# Nanobody substitutions at the interface with FliT

The target is the flagellar protein FliT from Clostridium.

Target sequence: MNELRESLVKFNKLTLKIINNIKEGNIDSIDSLMDDRQEIINLIESIDYSKEEFIEICTELKIIENNNELEKMIKNKKEELRNEIGELKVTRKANSGYNHRNSNGLIFSKKI

Starting nanobody sequence: EVQLVESGGGLVQAGGSLRLSCVASGIDIETYTMAWYRQPPGNERDWVATIFRSLIRYADSVKGRFTVSRDNAKNTLYLQMNSLEPEDTATYYCWDRDDRIWGQGTLVTVSS

Folding the sequences together gives this model.
Amino acid sequence: MNELRESLVKFNKLTLKIINNIKEGNIDSIDSLMDDRQEIINLIESIDYSKEEFIEICTELKIIENNNELEKMIKNKKEELRNEIGELKVTRKANSGYNHRNSNGLIFSKKI
Amino acid sequence: EVQLVESGGGLVQAGGSLRLSCVASGIDIETYTMAWYRQPPGNERDWVATIFRSLIRYADSVKGRFTVSRDNAKNTLYLQMNSLEPEDTATYYCWDRDDRIWGQGTLVTVSS
Repeated sequence: MNELRESLVKFNKLTLKIINNIKEGNIDSIDSLMDDRQEIINLIESIDYSKEEFIEICTELKIIENNNELEKMIKNKKEELRNEIGELKVTRKANSGYNHRNSNGLIFSKKI
Repeated sequence: EVQLVESGGGLVQAGGSLRLSCVASGIDIETYTMAWYRQPPGNERDWVATIFRSLIRYADSVKGRFTVSRDNAKNTLYLQMNSLEPEDTATYYCWDRDDRIWGQGTLVTVSS
């Protein structure tokens, strides 16, 4: 019945899935999972809800804490890749195989 | 095993209508994030619409002409396409976004 709650549960599951993929070294799926998170946010925009209801659910599910952990992990992964690219320039190794994206920004700054 | 089977494609005159069906097995489409995509000949797949529970989003190019609906008892997703234009010619795909499972597609050809 509560579509806002169900949508936020799904958003949080996607966040935890991305965190787990980063810990396991599965980098290839991160961009698509971030797009999935954004689609949930886009769907939520059609729901009429109060700021208080949104904050209550986010607090109960620890959504902000999980999102902060994800942002920290992405920042650390970006620094790791920059260091690898610097080392490849020195060692005459081929270009890095990673494609880096910055299109999935901070979702909660728009809603909180 | 998740399976998605699209049907209802065919040849139609510009201005006409078609209804596509996507029968799902292995998932409950009411609780999954489902989508319609289309692939025009020689082009990449384009997003058409997303549905989760009662929340629906449409691409601007189809808004007002296309309608997504669902019959939960039949586990079937529909795409009602009205006011068809030659630019709507494409293979239409049902997509289980959560499992990243595509159907095999159904071809829609709109003649001028």

All structures and binding effects described here are computed, not measured.

## Y32Q and F52H

How would binding shift if the nanobody took on Y32Q and F52H?

Result: It would likely weaken sharply. In the parent, meaning the best design so far, F52 in CDR2 rests against target E6, S7 and K10, while Y32 in CDR1 only grazes K10. The mutant has no reliable binding pose. Losing the phenyl ring's packing is a plausible cause, but the two substitutions cannot be judged separately.

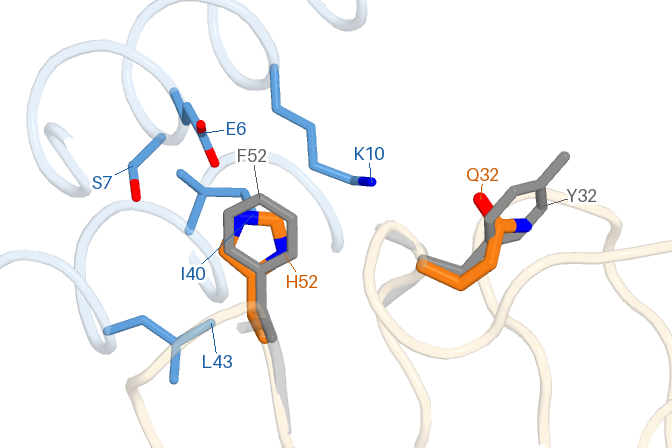
F52H and Y32Q overlaid on the parent's pose, with old side chains gray, new ones orange, and target residues including E6, S7 and K10 blue. These views use one predicted model apiece and draw its polar contacts as dashes; a bond that most other predictions lack is treated as absent in the text.

## T33D

How does T33D alter the interaction with FliT?

Result: The predicted interaction is greatly diminished. The parent's T33, in CDR1, hydrogen-bonds to target K10. Aspartate might seem a natural partner for that lysine, yet no convincing complex emerges. Its charge may be poorly tolerated beside the target's hydrophobic I40 and L43.

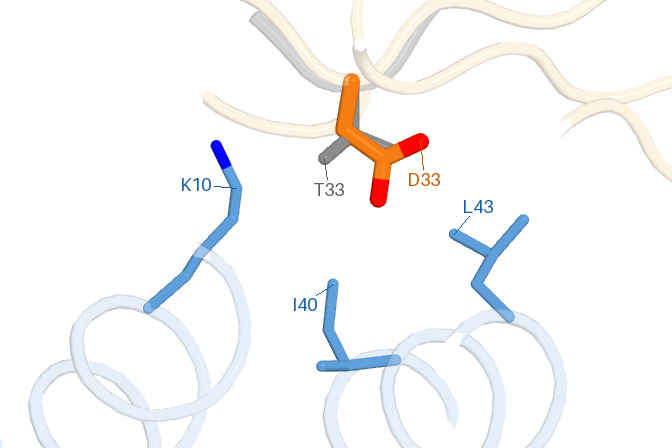
T33D overlaid on the parent's pose, with target K10, I40 and L43.

## Y32F, T33S and D98E

Do Y32F, T33S and D98E improve recognition of the target?

Result: No, predicted recognition is far worse. All three nanobody positions meet target K10: Y32 marginally, T33 through a hydrogen bond, and D98 in CDR3 through a salt bridge. Each substitution is conservative, but together they may disturb the fit around that lysine. The mutant's own contacts are too uncertain to tell.

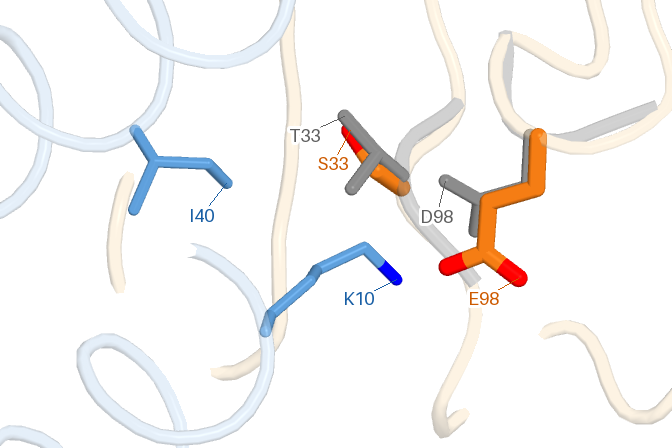
D98E and T33S overlaid on the parent's pose, with target K10 and I40.

## T31Y and R100E

What would happen to binding with T31Y and R100E?

Result: It would probably become much weaker. R100 in CDR3 hydrogen-bonds to target S32 and forms a salt bridge with target D36, whereas T31 in CDR1 just brushes target K10. The mutant cannot be placed with confidence. The charge reversal is the likelier culprit, since it would set one acid against another, though the tyrosine may contribute.

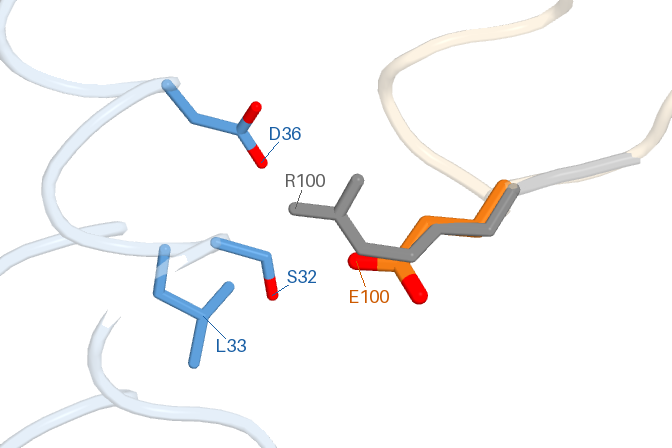
R100E overlaid on the parent's pose, with target S32, L33 and D36.

## T50S, F52R and R57S

How do T50S, F52R and R57S change the interaction?

Result: It is predicted to be greatly diminished. In the parent's CDR2, T50 hydrogen-bonds to target E39, R57 forms a salt bridge with the same glutamate, and F52 lies against target K10. No dependable pose is found for the mutant. The serines may loosen the hold on E39, while the new arginine could repel K10.

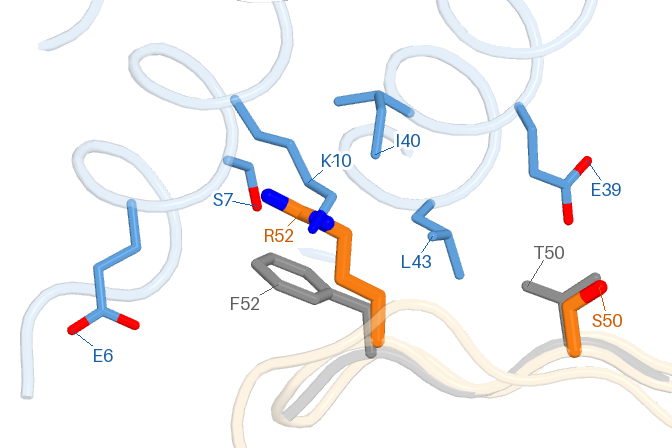
F52R and T50S overlaid on the parent's pose, with target residues including E6, K10 and E39.

## Y32N, L55R and R97L

Do Y32N, L55R and R97L confer better recognition of FliT?

Result: Yes, predicted recognition improves greatly. In CDR2, L55 lay against target E3, L43 and I47. R55 keeps the I47 contact and adds a salt bridge to E3 and a hydrogen bond to the backbone of target S46. In CDR3, L97 gives up the arginine's salt bridge to target D36 and instead nestles against target D36 and I40. The nanobody's N32, like the tyrosine before it, hardly touches target K10.

Elsewhere, nanobody W47, R53 and D98 gain packing against target E39, E3 and K10 respectively, while F52 loses its contact with target S7. The new polar bonds and hydrophobic packing could both help, but this mutant does not separate them. It becomes the parent, carrying all three substitutions forward.

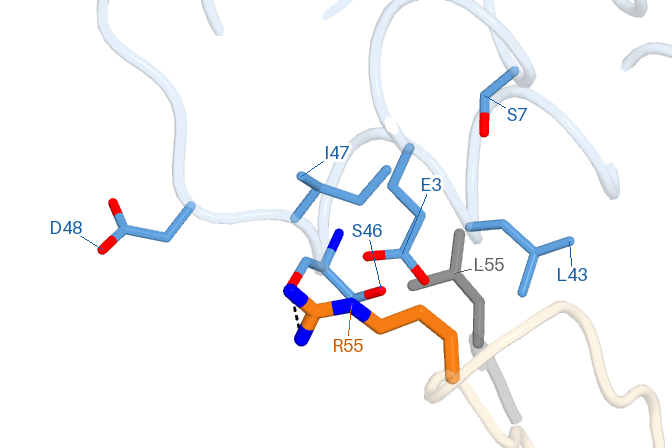
L55R with target residues including E3, S46 and I47.

## R100S

How would binding shift with R100S?

Result: It would likely weaken considerably. The parent's R100 hydrogen-bonds to target S32, leans on target L33 and pairs with target D36. Serine makes only glancing contact with target K17 and L33. The position appears to need the reach and positive charge that arginine supplies.

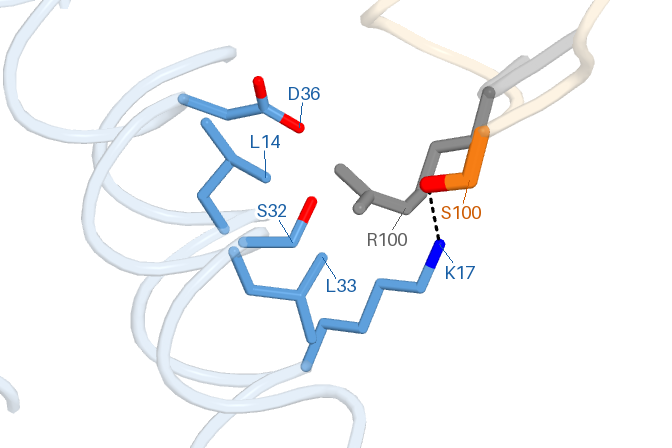
R100S with target residues including K17, S32, L33 and D36.

## R57H, L97V and R100L

What do R57H, L97V and R100L do to the interaction?

Result: The modelled interaction is much diminished. Nanobody R57 and R100 form salt bridges with target E39 and D36 respectively, and neither a mostly neutral histidine nor a leucine is likely to replace them. Valine also shortens the side chain that reaches target I40. With no trustworthy pose, the share of each loss is unknown.

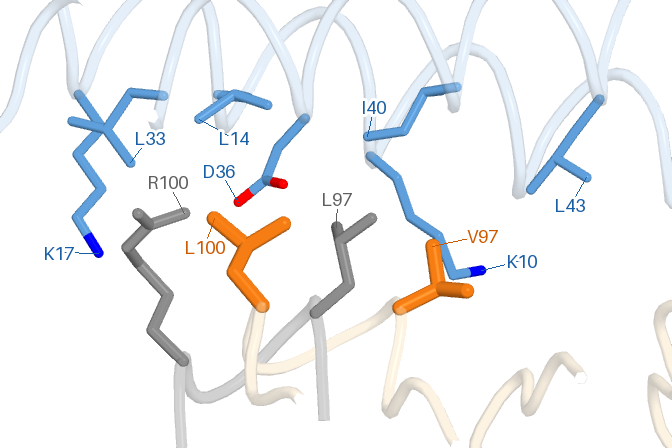
R100L and L97V with target residues including L33, D36 and I40.

## T50S and D98I

Does the nanobody recognize FliT better with T50S and D98I?

Result: No, recognition is expected to be far worse. Isoleucine cannot reproduce the salt bridge from nanobody D98 to target K10. Serine keeps a hydroxyl at position 50 but offers target E39 less surface. The lost charge pair may matter more, although the mutant yields no reliable complex to inspect.

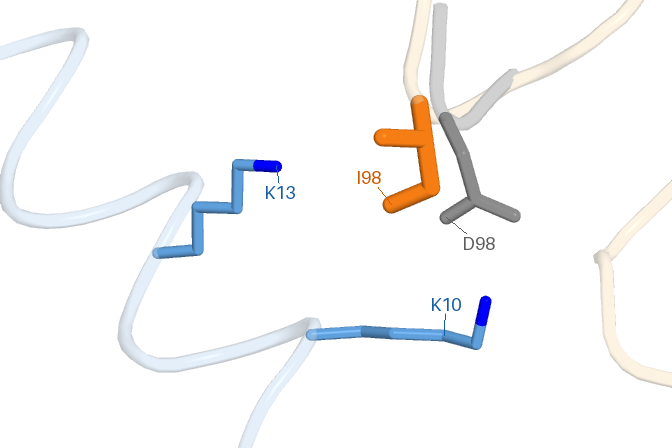
D98I overlaid on the parent's pose, with target K10 and K13.

## R53H and R55Y

How would binding respond to R53H and R55Y?

Result: It would probably fall steeply. In CDR2, R53 forms a salt bridge with target E6, and R55 forms one with target E3. The mutant's placement is uncertain, but two largely uncharged rings seem a poor match for this acidic end of FliT.

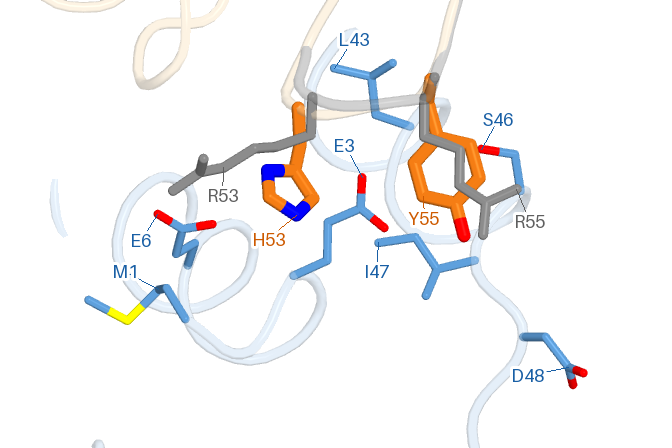
R55Y and R53H overlaid on the parent's pose, with target residues including E3, E6 and S46.

## N32S and T33D

How do N32S and T33D affect the interaction?

Result: It is predicted to be greatly diminished. In this parent, both CDR1 residues only skim target K10, with T33 also close to target I40 and L43. Losing such faint contacts hardly explains why no credible pose remains. As with T33D alone, the likelier problem is a charge beside hydrophobic side chains.

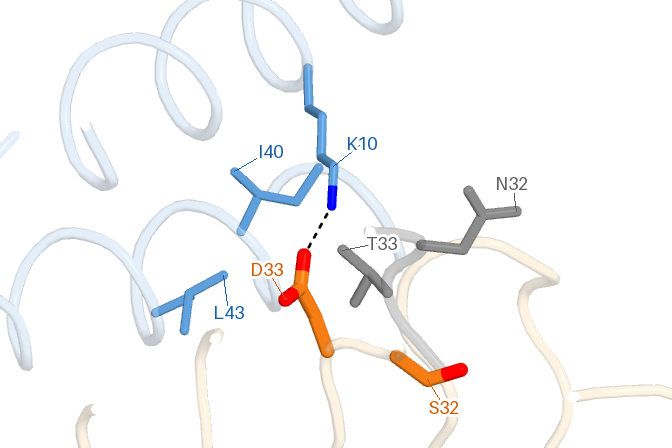
T33D and N32S with target K10, I40 and L43.

## R55L

Does R55L, which restores the starting leucine, improve recognition?

Result: No, predicted recognition worsens greatly. Leucine can form neither R55's salt bridge to target E3 nor its hydrogen bond to the backbone of target S46, and the mutant has no well-defined pose. This single reversal suggests that L55R was an important part of the earlier three-substitution gain.

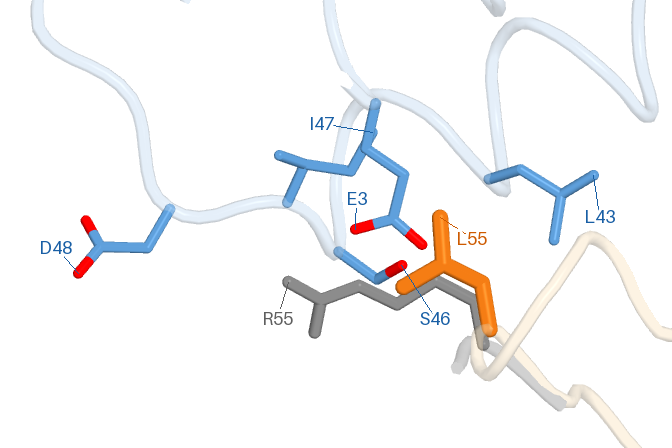
R55L overlaid on the parent's pose, with target residues including E3, S46 and I47.

## T33I

How would binding shift if the nanobody took on T33I?

Result: It would probably strengthen. Where threonine scarcely reached target K10, I40 and L43, isoleucine packs against all three, although nanobody R57 loses its packing on target E39. A larger nonpolar side chain seems to suit this patch, which also fits the poor predictions for aspartate here. T33I is carried forward into the parent.

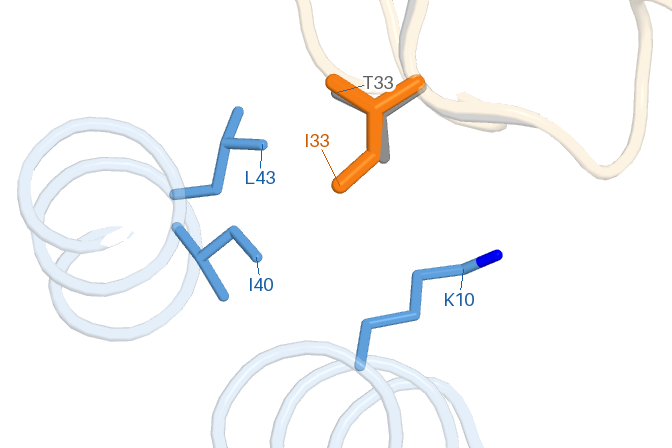
T33I with target K10, I40 and L43.

## R55L with I33 in place

How does R55L alter the interaction now that the parent carries I33?

Result: The predicted interaction is again greatly diminished. Here R55 pairs with target E3 and hydrogen-bonds to both the backbone and side chain of target S46. With leucine, no convincing complex is found, so the extra packing in CDR1 apparently cannot make up for those bonds.

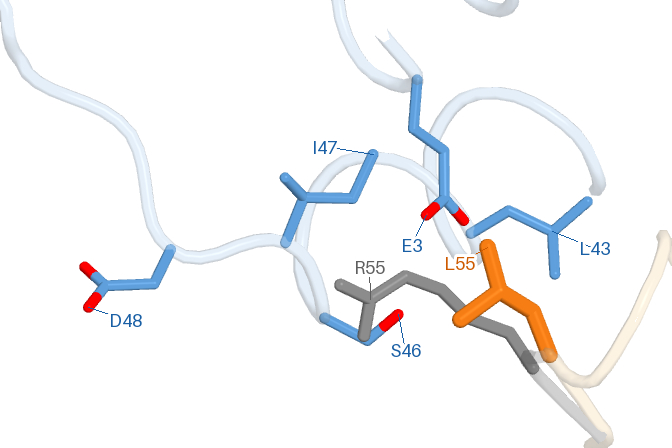
R55L overlaid on the I33 parent's pose, with target residues including E3, S46 and I47.

## R57S

Does R57S on its own confer better recognition?

Result: No, modelled recognition is far worse. R57 forms a salt bridge with target E39 and lies along target N42 and L43, while serine makes no lasting contact. Nanobody S54 gains a backbone hydrogen bond with target E3, but R100 ends up near the like charge of target K17. The lost bridge and packing probably dominate.

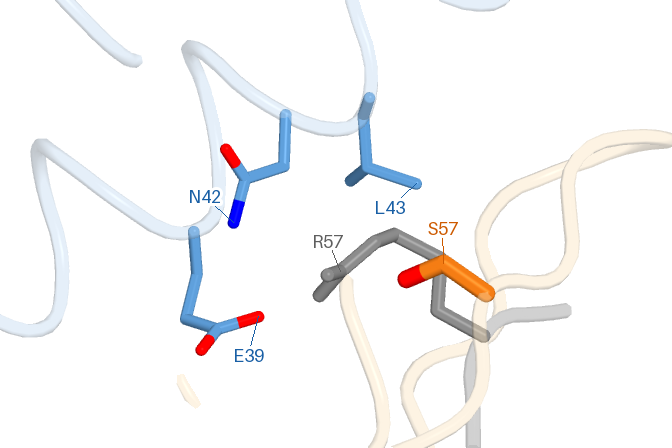
R57S with target E39, N42 and L43.

## T50R and I56T

What would T50R and I56T do to binding?

Result: It would probably strengthen. In CDR2, R50 keeps threonine's packing against target E39 and L43 and replaces its hydrogen bond to E39 with a salt bridge. Position 56 has no consistent contact with FliT before or after. Nearby, nanobody R55 shifts its packing from target S46 to L43, which R57 no longer touches. The new bridge is the likeliest explanation, though an indirect effect of I56T cannot be excluded. Both substitutions are kept.

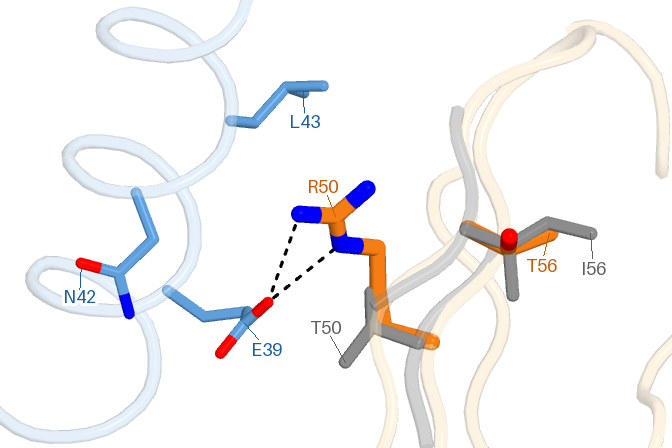
T50R and I56T with target E39, N42 and L43.

## What FliT wants from a binder

The best design overall carries Y32N, T33I, T50R, L55R, I56T and R97L. It has a confidently modelled interface and is predicted to bind far better than the starting nanobody.

Final sequence: EVQLVESGGGLVQAGGSLRLSCVASGIDIETNIMAWYRQPPGNERDWVARIFRSRTRYADSVKGRFTVSRDNAKNTLYLQMNSLEPEDTATYYCWDLDDRIWGQGTLVTVSS

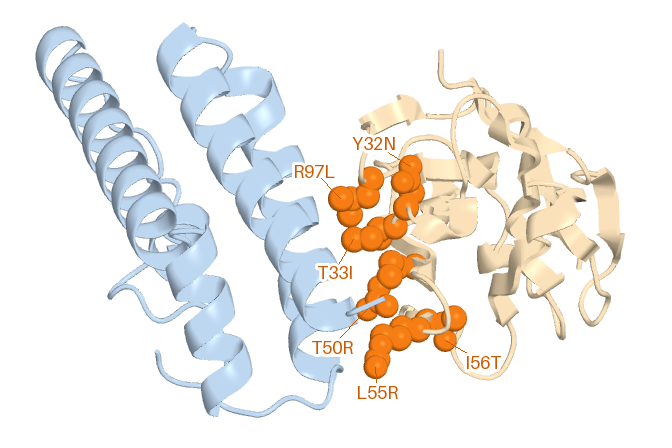
The final complex, with FliT pale blue, the nanobody pale orange, and side chains that differ from the start as orange spheres.

The predictions favor arginines facing FliT's acidic residues: nanobody R55 for target E3, R53 for E6, R50 and R57 for E39, and R100 for D36. The evidence is firmest for R55, R57 and R100, since replacing any one alone sharply weakens predicted binding. Target K10 takes the opposite charge, supplied by nanobody D98.

Between these charge pairs, the predictions favor nonpolar packing. Nanobody I33 covers target K10, I40 and L43, with F52 and L97 alongside, while W47 and W95 rest against target E39 and D36. Of these, only I33 is supported by a single substitution.

The predictions argue against aspartate at nanobody position 33, serine at 57 or 100, and leucine at 55 in the later parents. Replacing F52, R53 or D98 also looks risky, though each changes only alongside other substitutions. On this face of FliT, the favored binder offers long, positive side chains to the acids and hydrophobic ones to the patch around target I40 and L43.